# Tuning an antibody Fv against a bacterial DUF1273 family protein

The starting design is an antibody Fv that sits against a mostly helical face of a bacterial DUF1273 family protein. All structures and outcomes here are computed predictions, not measurements.

Target sequence: MENEKRLHRCCFTGHRLEKLSLSENEVKHLLEKAIDNAIADGYVTFITGMAKGTDIWAAEIVLEKKKRNDALRLICAIPHPDFEKRRGFFEERRYNRILKNADYVTIISDHYYRACYQKRNEWMVDRSSLVIAV

Starting design: VH: QVQLVESGGNVVQPGRSLRLSCTASGFTFSSYNMHWVRQAPDKGLEWVAIIKASRGNKFYADSVKGRFTISRDNSKDTLYLQMNSLRAEDTAVYYCAKEMLDPDGGVYFDVWGQGTTVTVSS VL: DIQMTQSPSTLSASVGDRVTITCRASQSVLDLLAWYQQKPGKAPKLLIYKASSLQSGVPSRFSGSGSGTEFTLTISGLQPDDFATYYCQQDLTSITFGQGTKVEIK

Modelled complex:
């Protein structure tokens, strides 16, 4: 049951893409193409780590596609409850809108500790059979 | 009725300062995020700044960051914009705008003042 | 910043006409889009928020549609009070407005 469901799940890497000299718009086009390819291959569930940059953009793309495809699901995996702190005004609004519209939100740890980001990433990979990296 | 009234617009030379005020009435001022939006002559609208309902959370457009300061006095139902080091490109009608409450987090301006005119010229 | 481009820049129409104004975003703004009406010497007035939700007190002849990068404002049965300039606005990564569409009497 879980192994069968895992075959239809993918997750995104939380790596910051500012170091790739690509614009937000360029990265979002690559993400959209990757997400479309995954959907065509039978993936219906997408897990985002909610990190600034790629994770947020990927989540928004999935939510937009969900409006026209009821089979799609978005899962947010958050390392600790205060993960949204230090975001700017517009970034905080994007973060909270994604959480409100996600199908499932899980918080990996009750509090911050050094390895909680690693544990969040492990949780995501363990439940996926595809990793989308841009 | 819900009303916003701006004041303090003037004609000033480049490099000078002005302080704009916006007096609110007909709603609980302290509960709403407030904004400044400007419009240069025969041009479109440009967002300038926000101050959140909670004090201390302020954000600015890049074009004014470091020169303009938004503030509020909830005891007087008044919003302020301190404009320092004014430039010719700051010439505009300045509107005070109230952010609509939106449970989905969108920023929409449901009430605007009539504006106050700032002209920066030699 | 996300650029918002409106078309047409100017539109001539008669009372009773069906009028459509288009707003295009340089990247997806989801449904985070508003439409404003502005008459000369007056402040803007909110018409539509969240792409398609009609603001209280706005006549039902106004409607909005679209999502992502392309949005439309439609006025069904243009009235004399509707001759004005219309602006779209997004709030995803800052707040930016379209350059405006002036609707003039033919």

Binder residues are marked HC (heavy chain) or LC (light chain), and unmarked residues belong to the target. Numbering is sequential along each chain and follows no antibody scheme.

HC Ile50, HC Lys52, HC Phe59 and HC Val107 gather around the target's Phe89, while HC Trp47 and LC Ile95 meet Phe90. HC Glu99 pairs with Arg93, and HC Asp104 with Lys100. LC Leu92 rests on Arg94 and LC Leu32 on Arg97, and CDR-L1 also reaches Lys28, Glu60, Glu64 and Lys67.

## HC Gly105→Leu

HC Gly105, in CDR-H3, makes a backbone hydrogen bond to Arg93. Is binding worse or better with leucine here?

It is predicted to be better, and this becomes the running best. The leucine keeps that bond, adds a backbone bond to Arg97 and lies against Asn96 and Arg97, although LC Asp31 loses its salt bridge to Arg97. The gain probably comes from covering surface that glycine cannot reach.

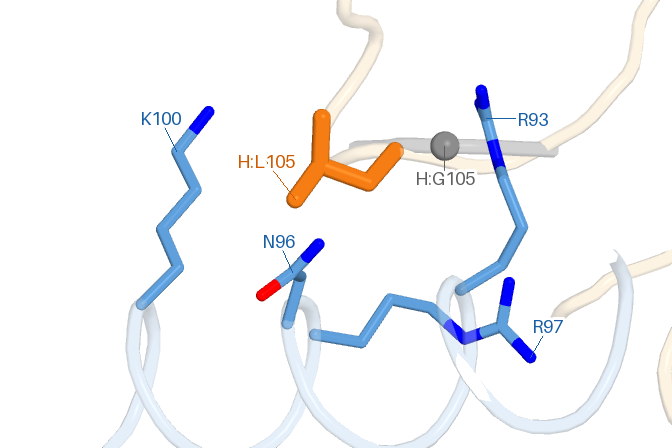
HC Gly105→Leu, old residue gray and new orange, with the target's Arg93, Asn96, Arg97 and Lys100 in blue. Dashes in these pictures mark polar contacts in a single prediction; only those that persist from model to model count as bonds in the text.

## HC Lys52→Glu / LC Ser94→Thr

HC Lys52, in CDR-H2, touches Phe89 and forms a salt bridge with Glu92, while LC Ser94, in CDR-L3, grazes Phe90. Could glutamate and threonine, respectively, give a tighter hold?

Yes, the modelled hold is tighter, and both mutations are carried forward. The glutamate stays against Phe89, HC Arg55 takes over the bridge to Glu92, and the threonine settles onto Phe90. Its extra methyl group may help, but neither mutation can be credited alone.

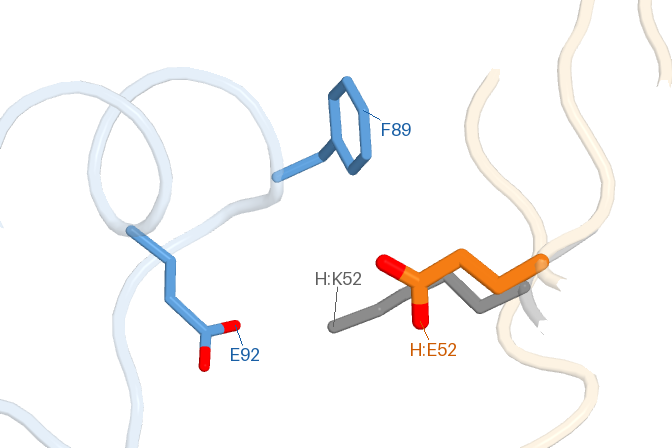
HC Lys52→Glu with the target's Phe89 and Glu92.

## LC Leu30→Ala / LC Asp31→Ile

In CDR-L1, LC Leu30 leans on Glu60 and LC Asp31 pairs with Lys67. What happens to binding if they become alanine and isoleucine?

Predicted binding decreases, so the running best stands. The alanine finds no steady contact and the isoleucine only brushes Lys67. Lost packing, the lost salt bridge or both could be responsible.

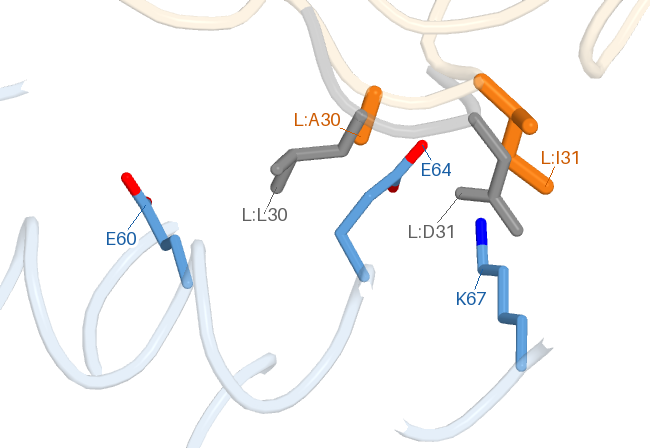
LC Leu30→Ala / LC Asp31→Ile with the target's Glu60, Glu64 and Lys67.

## HC Phe59→Tyr

HC Phe59, in CDR-H2, lies over Gly88 and Phe89. Is tyrosine a gain, a loss or neutral?

It is computed to be neutral and is not kept. The ring covers the same residues, which suggests that the added hydroxyl is tolerated but contributes little.

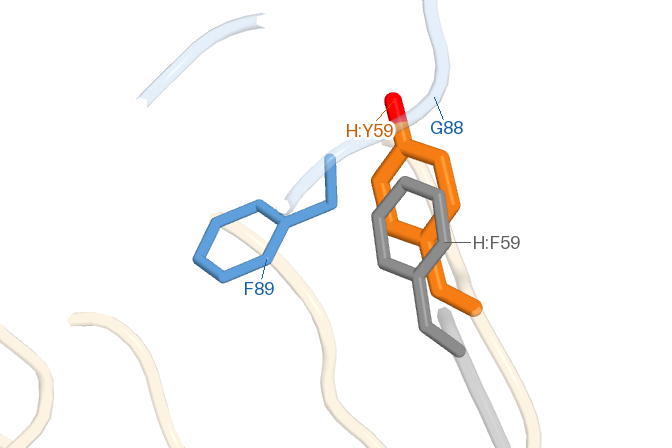
HC Phe59→Tyr with the target's Gly88 and Phe89.

## LC Asp91→Ser

LC Asp91, in CDR-L3, has only faint contact with Phe90 and Arg97. Would serine be beneficial, detrimental or neutral?

The prediction is neutral, and aspartate stays. The serine skims Phe90. LC Asp31 regains its bridge to Arg97, but HC Leu105 loses its backbone bond there and LC Thr94 slips off Phe90, so the changes may cancel.

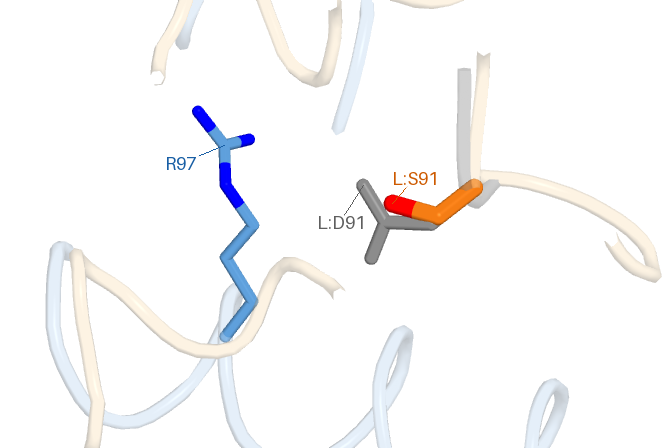
LC Asp91→Ser with the target's Arg97.

## HC Phe59→Lys

Is binding worse or better when lysine replaces HC Phe59, the ring covering Gly88 and Phe89?

It is predicted to be worse, and phenylalanine remains. The lysine lies against Phe90 instead, while HC Val107 picks up contact with Arg93. A flexible, charged side chain is probably a poor substitute for a flat ring on this patch.

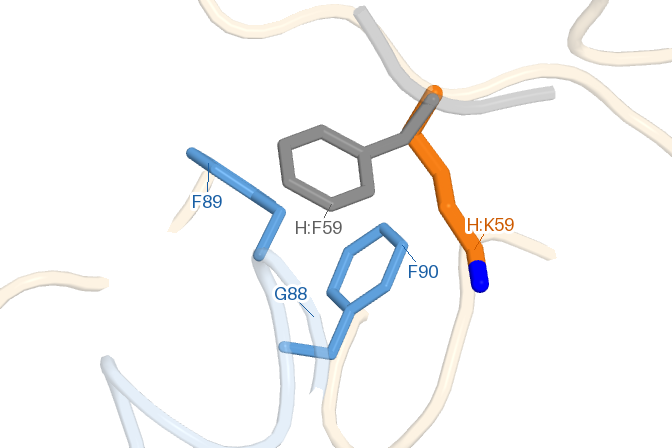
HC Phe59→Lys with the target's Gly88, Phe89 and Phe90.

## LC Ser28→Gln / LC Thr94→Lys

In the running best, LC Ser28 of CDR-L1 just reaches Lys28, and LC Thr94 rests on Phe90. Could glutamine and lysine, respectively, tighten the hold?

No, the modelled hold is looser, and both are dropped. The glutamine still only grazes Lys28 and the new lysine still meets Phe90, but LC Gln27 loses its hydrogen bond to Lys28. That loss may matter, as may extra positive charge near an arginine-rich helix.

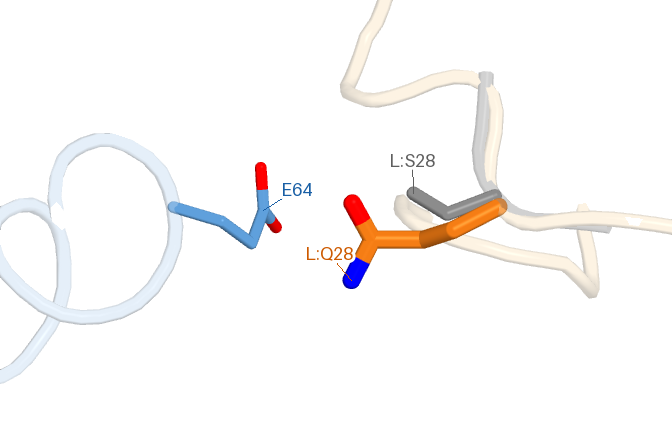
LC Ser28→Gln with the target's Glu64.

## LC Thr93→Glu

LC Thr93, in CDR-L3, lightly touches Phe90 and Arg94. What happens to binding with glutamate in its place?

Predicted binding stays put, and so does the running best. The glutamate forms a salt bridge with Arg94 but sits near the like-charged Glu24, and LC Thr94 loses its packing against Phe90. These costs plausibly offset the new bridge.

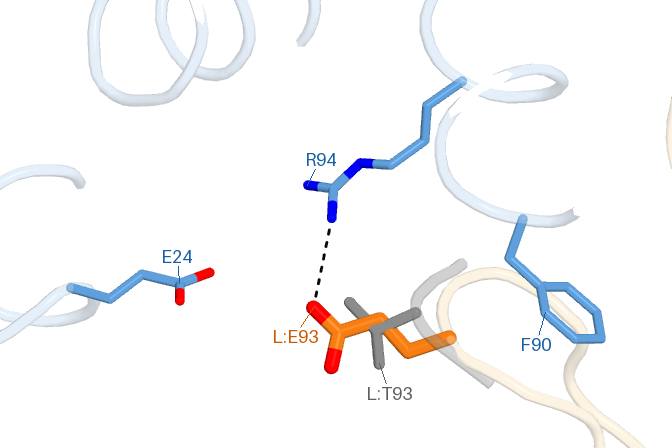
LC Thr93→Glu with the target's Glu24, Phe90 and Arg94.

## LC Thr93→Asp

Now the shorter acid, aspartate, replaces LC Thr93 at the fringe of Phe90 and Arg94. Is that a gain, a loss or neutral?

The computed effect is neutral, and threonine is retained. Aspartate makes the same slight contacts without a salt bridge, so this position seems to carry little of the interface.

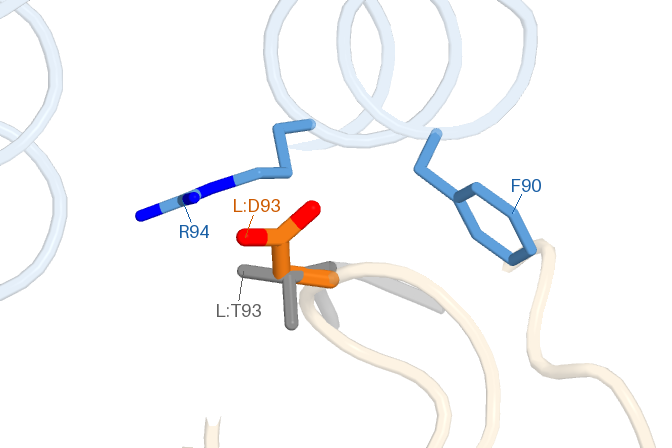
LC Thr93→Asp with the target's Phe90 and Arg94.

## LC Leu92→Thr

LC Leu92, in CDR-L3, lies against Arg94. Is threonine here beneficial, detrimental or neutral?

It is predicted to be strongly detrimental and is discarded. The threonine hardly reaches Phe90 or Arg94. Arginine has a hydrocarbon stem as well as a charged tip, and leucine probably covers it in a way that a shorter, polar residue cannot.

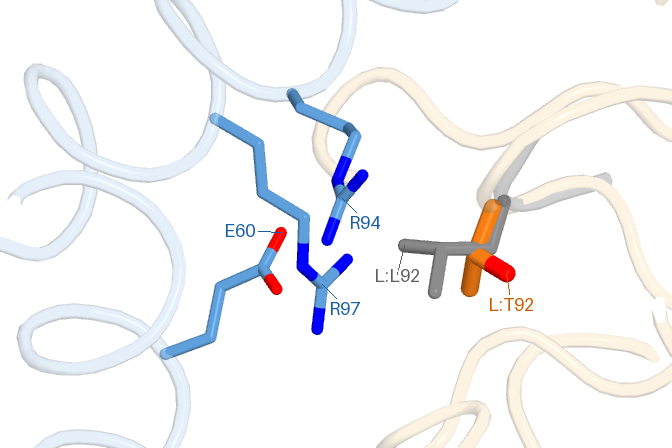
LC Leu92→Thr with the target's Glu60, Arg94 and Arg97.

## HC Leu105→Glu

HC Leu105 has backbone bonds to Arg93 and Arg97 and rests on Asn96 and Arg97. Is binding worse or better with glutamate?

Neither: predicted binding is about the same, and leucine stays. The glutamate keeps only the Arg93 bond and lies along Arg93 and Asn96. HC Val107 gains contact with Arg93, while HC Asp104 loses its bridge to Lys100. Glutamate's carbon chain may stand in for leucine's, though its charge finds no partner.

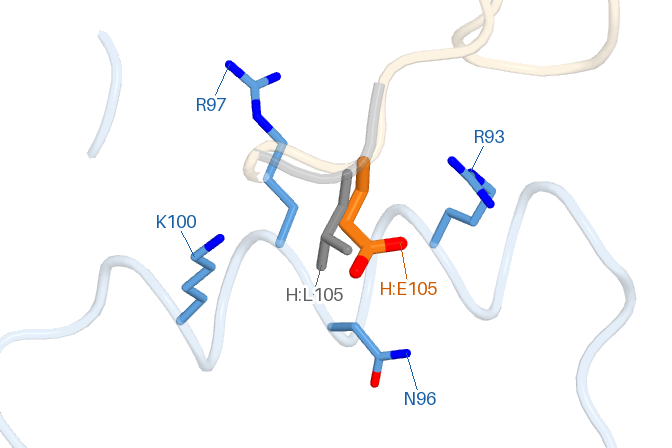
HC Leu105→Glu with the target's Arg93, Asn96, Arg97 and Lys100.

## LC Leu92→Ser

Could serine in place of LC Leu92, which rests on Arg94, give a tighter hold?

No, the modelled hold is far looser, and leucine remains. The serine merely brushes Phe90, Arg94 and Arg97. Together with the threonine result, this suggests that the position needs nonpolar bulk.

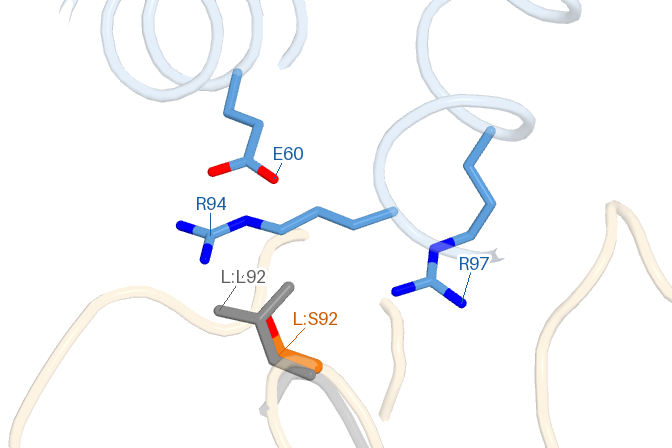
LC Leu92→Ser with the target's Glu60, Arg94 and Arg97.

## LC Asp91→Tyr

LC Asp91 still makes only glancing contact with Phe90 and Arg97. What happens to binding if it becomes tyrosine?

Predicted binding increases, giving a new running best. The tyrosine makes a backbone hydrogen bond to Arg97, and HC Val107 closes onto Arg93. Since serine is neutral here, removing the charge is unlikely to be enough. The larger residue may seat the loop better against Arg97.

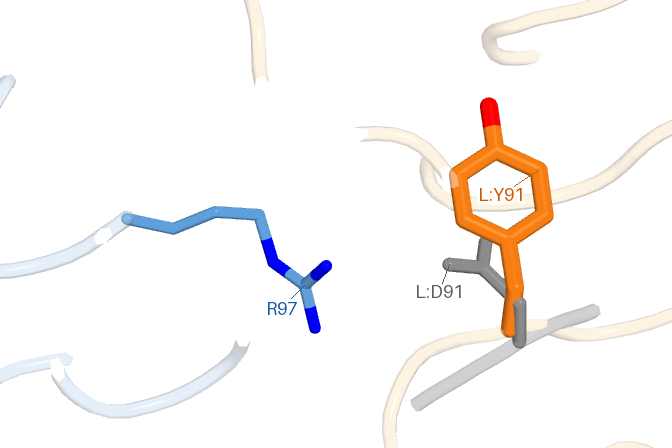
LC Asp91→Tyr with the target's Arg97.

## LC Tyr91→Pro / LC Ile95→His

In CDR-L3, LC Tyr91 bonds to Arg97 and LC Ile95 presses on Phe90. Is replacing them with proline and histidine a gain, a loss or neutral?

It is a large predicted loss, and neither is kept. The binder can no longer be placed reliably on the target, so contacts cannot explain the result. Proline might distort the loop, or histidine might suit Phe90 poorly.

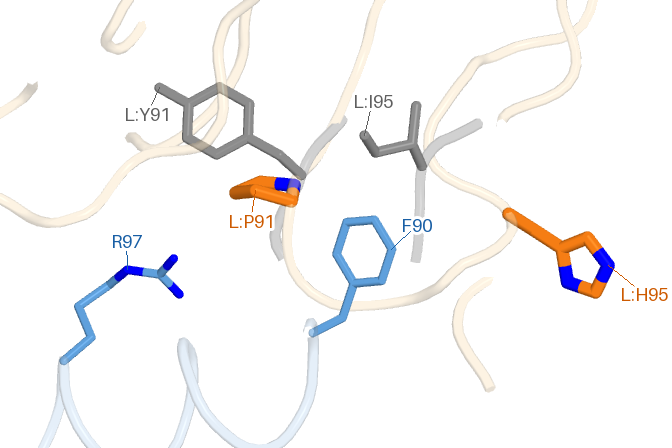
LC Tyr91→Pro / LC Ile95→His with the target's Phe90 and Arg97.

## HC Phe59→Trp / LC Leu30→Gln

HC Phe59 covers Gly88 and Phe89, and LC Leu30 now spans Glu60 and Glu64. Are tryptophan and glutamine together beneficial, detrimental or neutral?

They are computed to be neutral, leaving the running best unchanged. The tryptophan covers the same patch, and the glutamine retains only Glu64. Both may be tolerated, although opposing effects could be hidden in the pair.

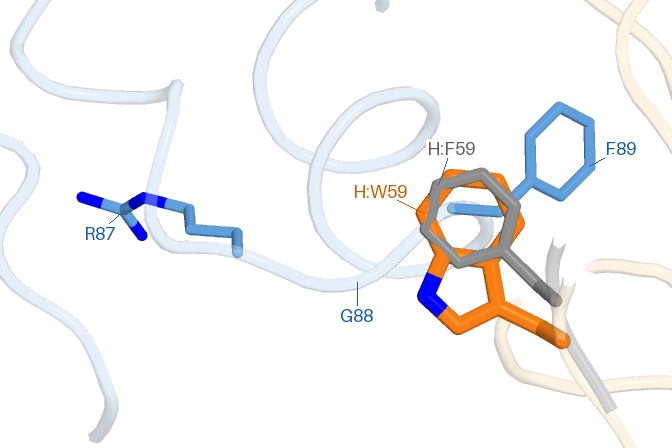
HC Phe59→Trp with the target's Arg87, Gly88 and Phe89.

## HC Asn33→Phe / LC Thr94→Tyr

HC Asn33, in CDR-H1, skims Phe89 and Arg93, while LC Thr94 sits on Phe90. Is binding worse or better with phenylalanine and tyrosine?

It is predicted to be worse, and the pair is set aside. The new phenylalanine meets Phe89 and Arg93 and the tyrosine meets Phe90, but HC Glu52 loses contact with Phe89. The added rings may crowd an already occupied region.

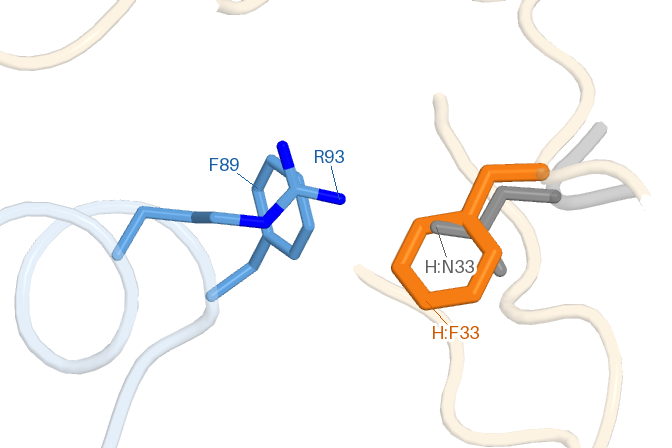
HC Asn33→Phe with the target's Phe89 and Arg93.

## HC Leu105→Pro / HC Gly106→Asn

Both CDR-H3 residues make backbone bonds to Arg93, and HC Leu105 also bonds to Arg97 and lies against Asn96 and Arg97. Could proline and asparagine tighten the hold?

No, the modelled hold is far looser, and the running best stands. Those contacts survive and the proline adds packing against Arg93, while LC Tyr91 loses its bond to Arg97. This hardly explains so large a drop. Backbone strain from adding proline or removing glycine is one possibility.

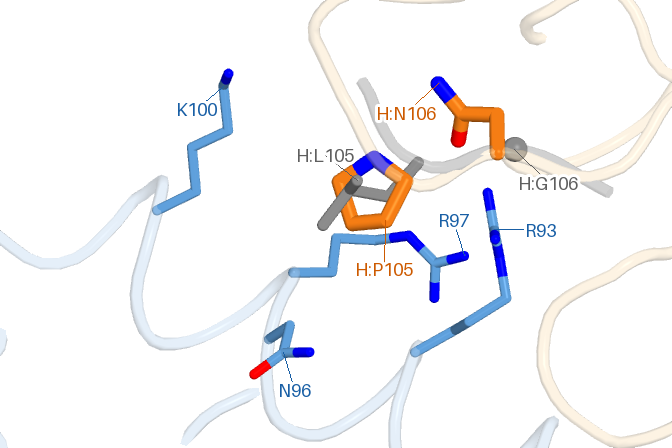
HC Leu105→Pro / HC Gly106→Asn with the target's Arg93, Asn96, Arg97 and Lys100.

## The design and what the target wants

The overall best carries HC Lys52→Glu / HC Gly105→Leu / LC Asp91→Tyr / LC Ser94→Thr. It is predicted to bind far better than the start, with a confidently modelled interface, even though HC Glu52 sits near the like-charged Glu92.

Final design: VH: QVQLVESGGNVVQPGRSLRLSCTASGFTFSSYNMHWVRQAPDKGLEWVAIIEASRGNKFYADSVKGRFTISRDNSKDTLYLQMNSLRAEDTAVYYCAKEMLDPDLGVYFDVWGQGTTVTVSS VL: DIQMTQSPSTLSASVGDRVTITCRASQSVLDLLAWYQQKPGKAPKLLIYKASSLQSGVPSRFSGSGSGTEFTLTISGLQPDDFATYYCQQYLTTITFGQGTKVEIK

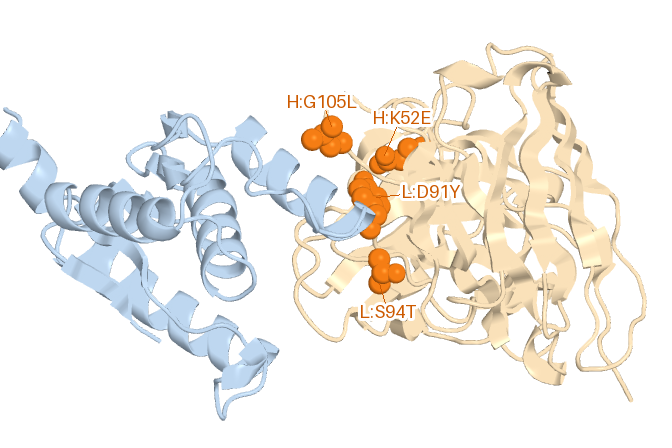
The final complex, with the target pale blue, the binder pale orange and side chains that differ from the start as orange spheres.

The predictions favor a largely nonpolar wrap around Phe89 and Phe90, built from HC Trp47, HC Ile50, HC Val107, LC Ile95 and an aromatic ring at HC 59. Threonine suits LC 94, though it is only tested alongside other mutations.

Along the arginine-rich helix, they favor packing and backbone bonds: leucine at LC 92 against Arg94, tyrosine at LC 91 and leucine at LC 32 beside Arg97, and a side chain of about leucine's length at HC 105, followed by glycine. HC Glu99, HC Asp104 and LC Asp31 supply salt bridges to Arg93, Lys100 and Lys67, but further acids at LC 93 or HC 105 bring no predicted gain.

The models argue against small polar residues at LC 92 and lysine at HC 59. Less certainly, because the mutations come in pairs, they also disfavor stripping CDR-L1 of its contacts, crowding Phe89 and Phe90 with more rings, and putting proline at LC 91 or HC 105.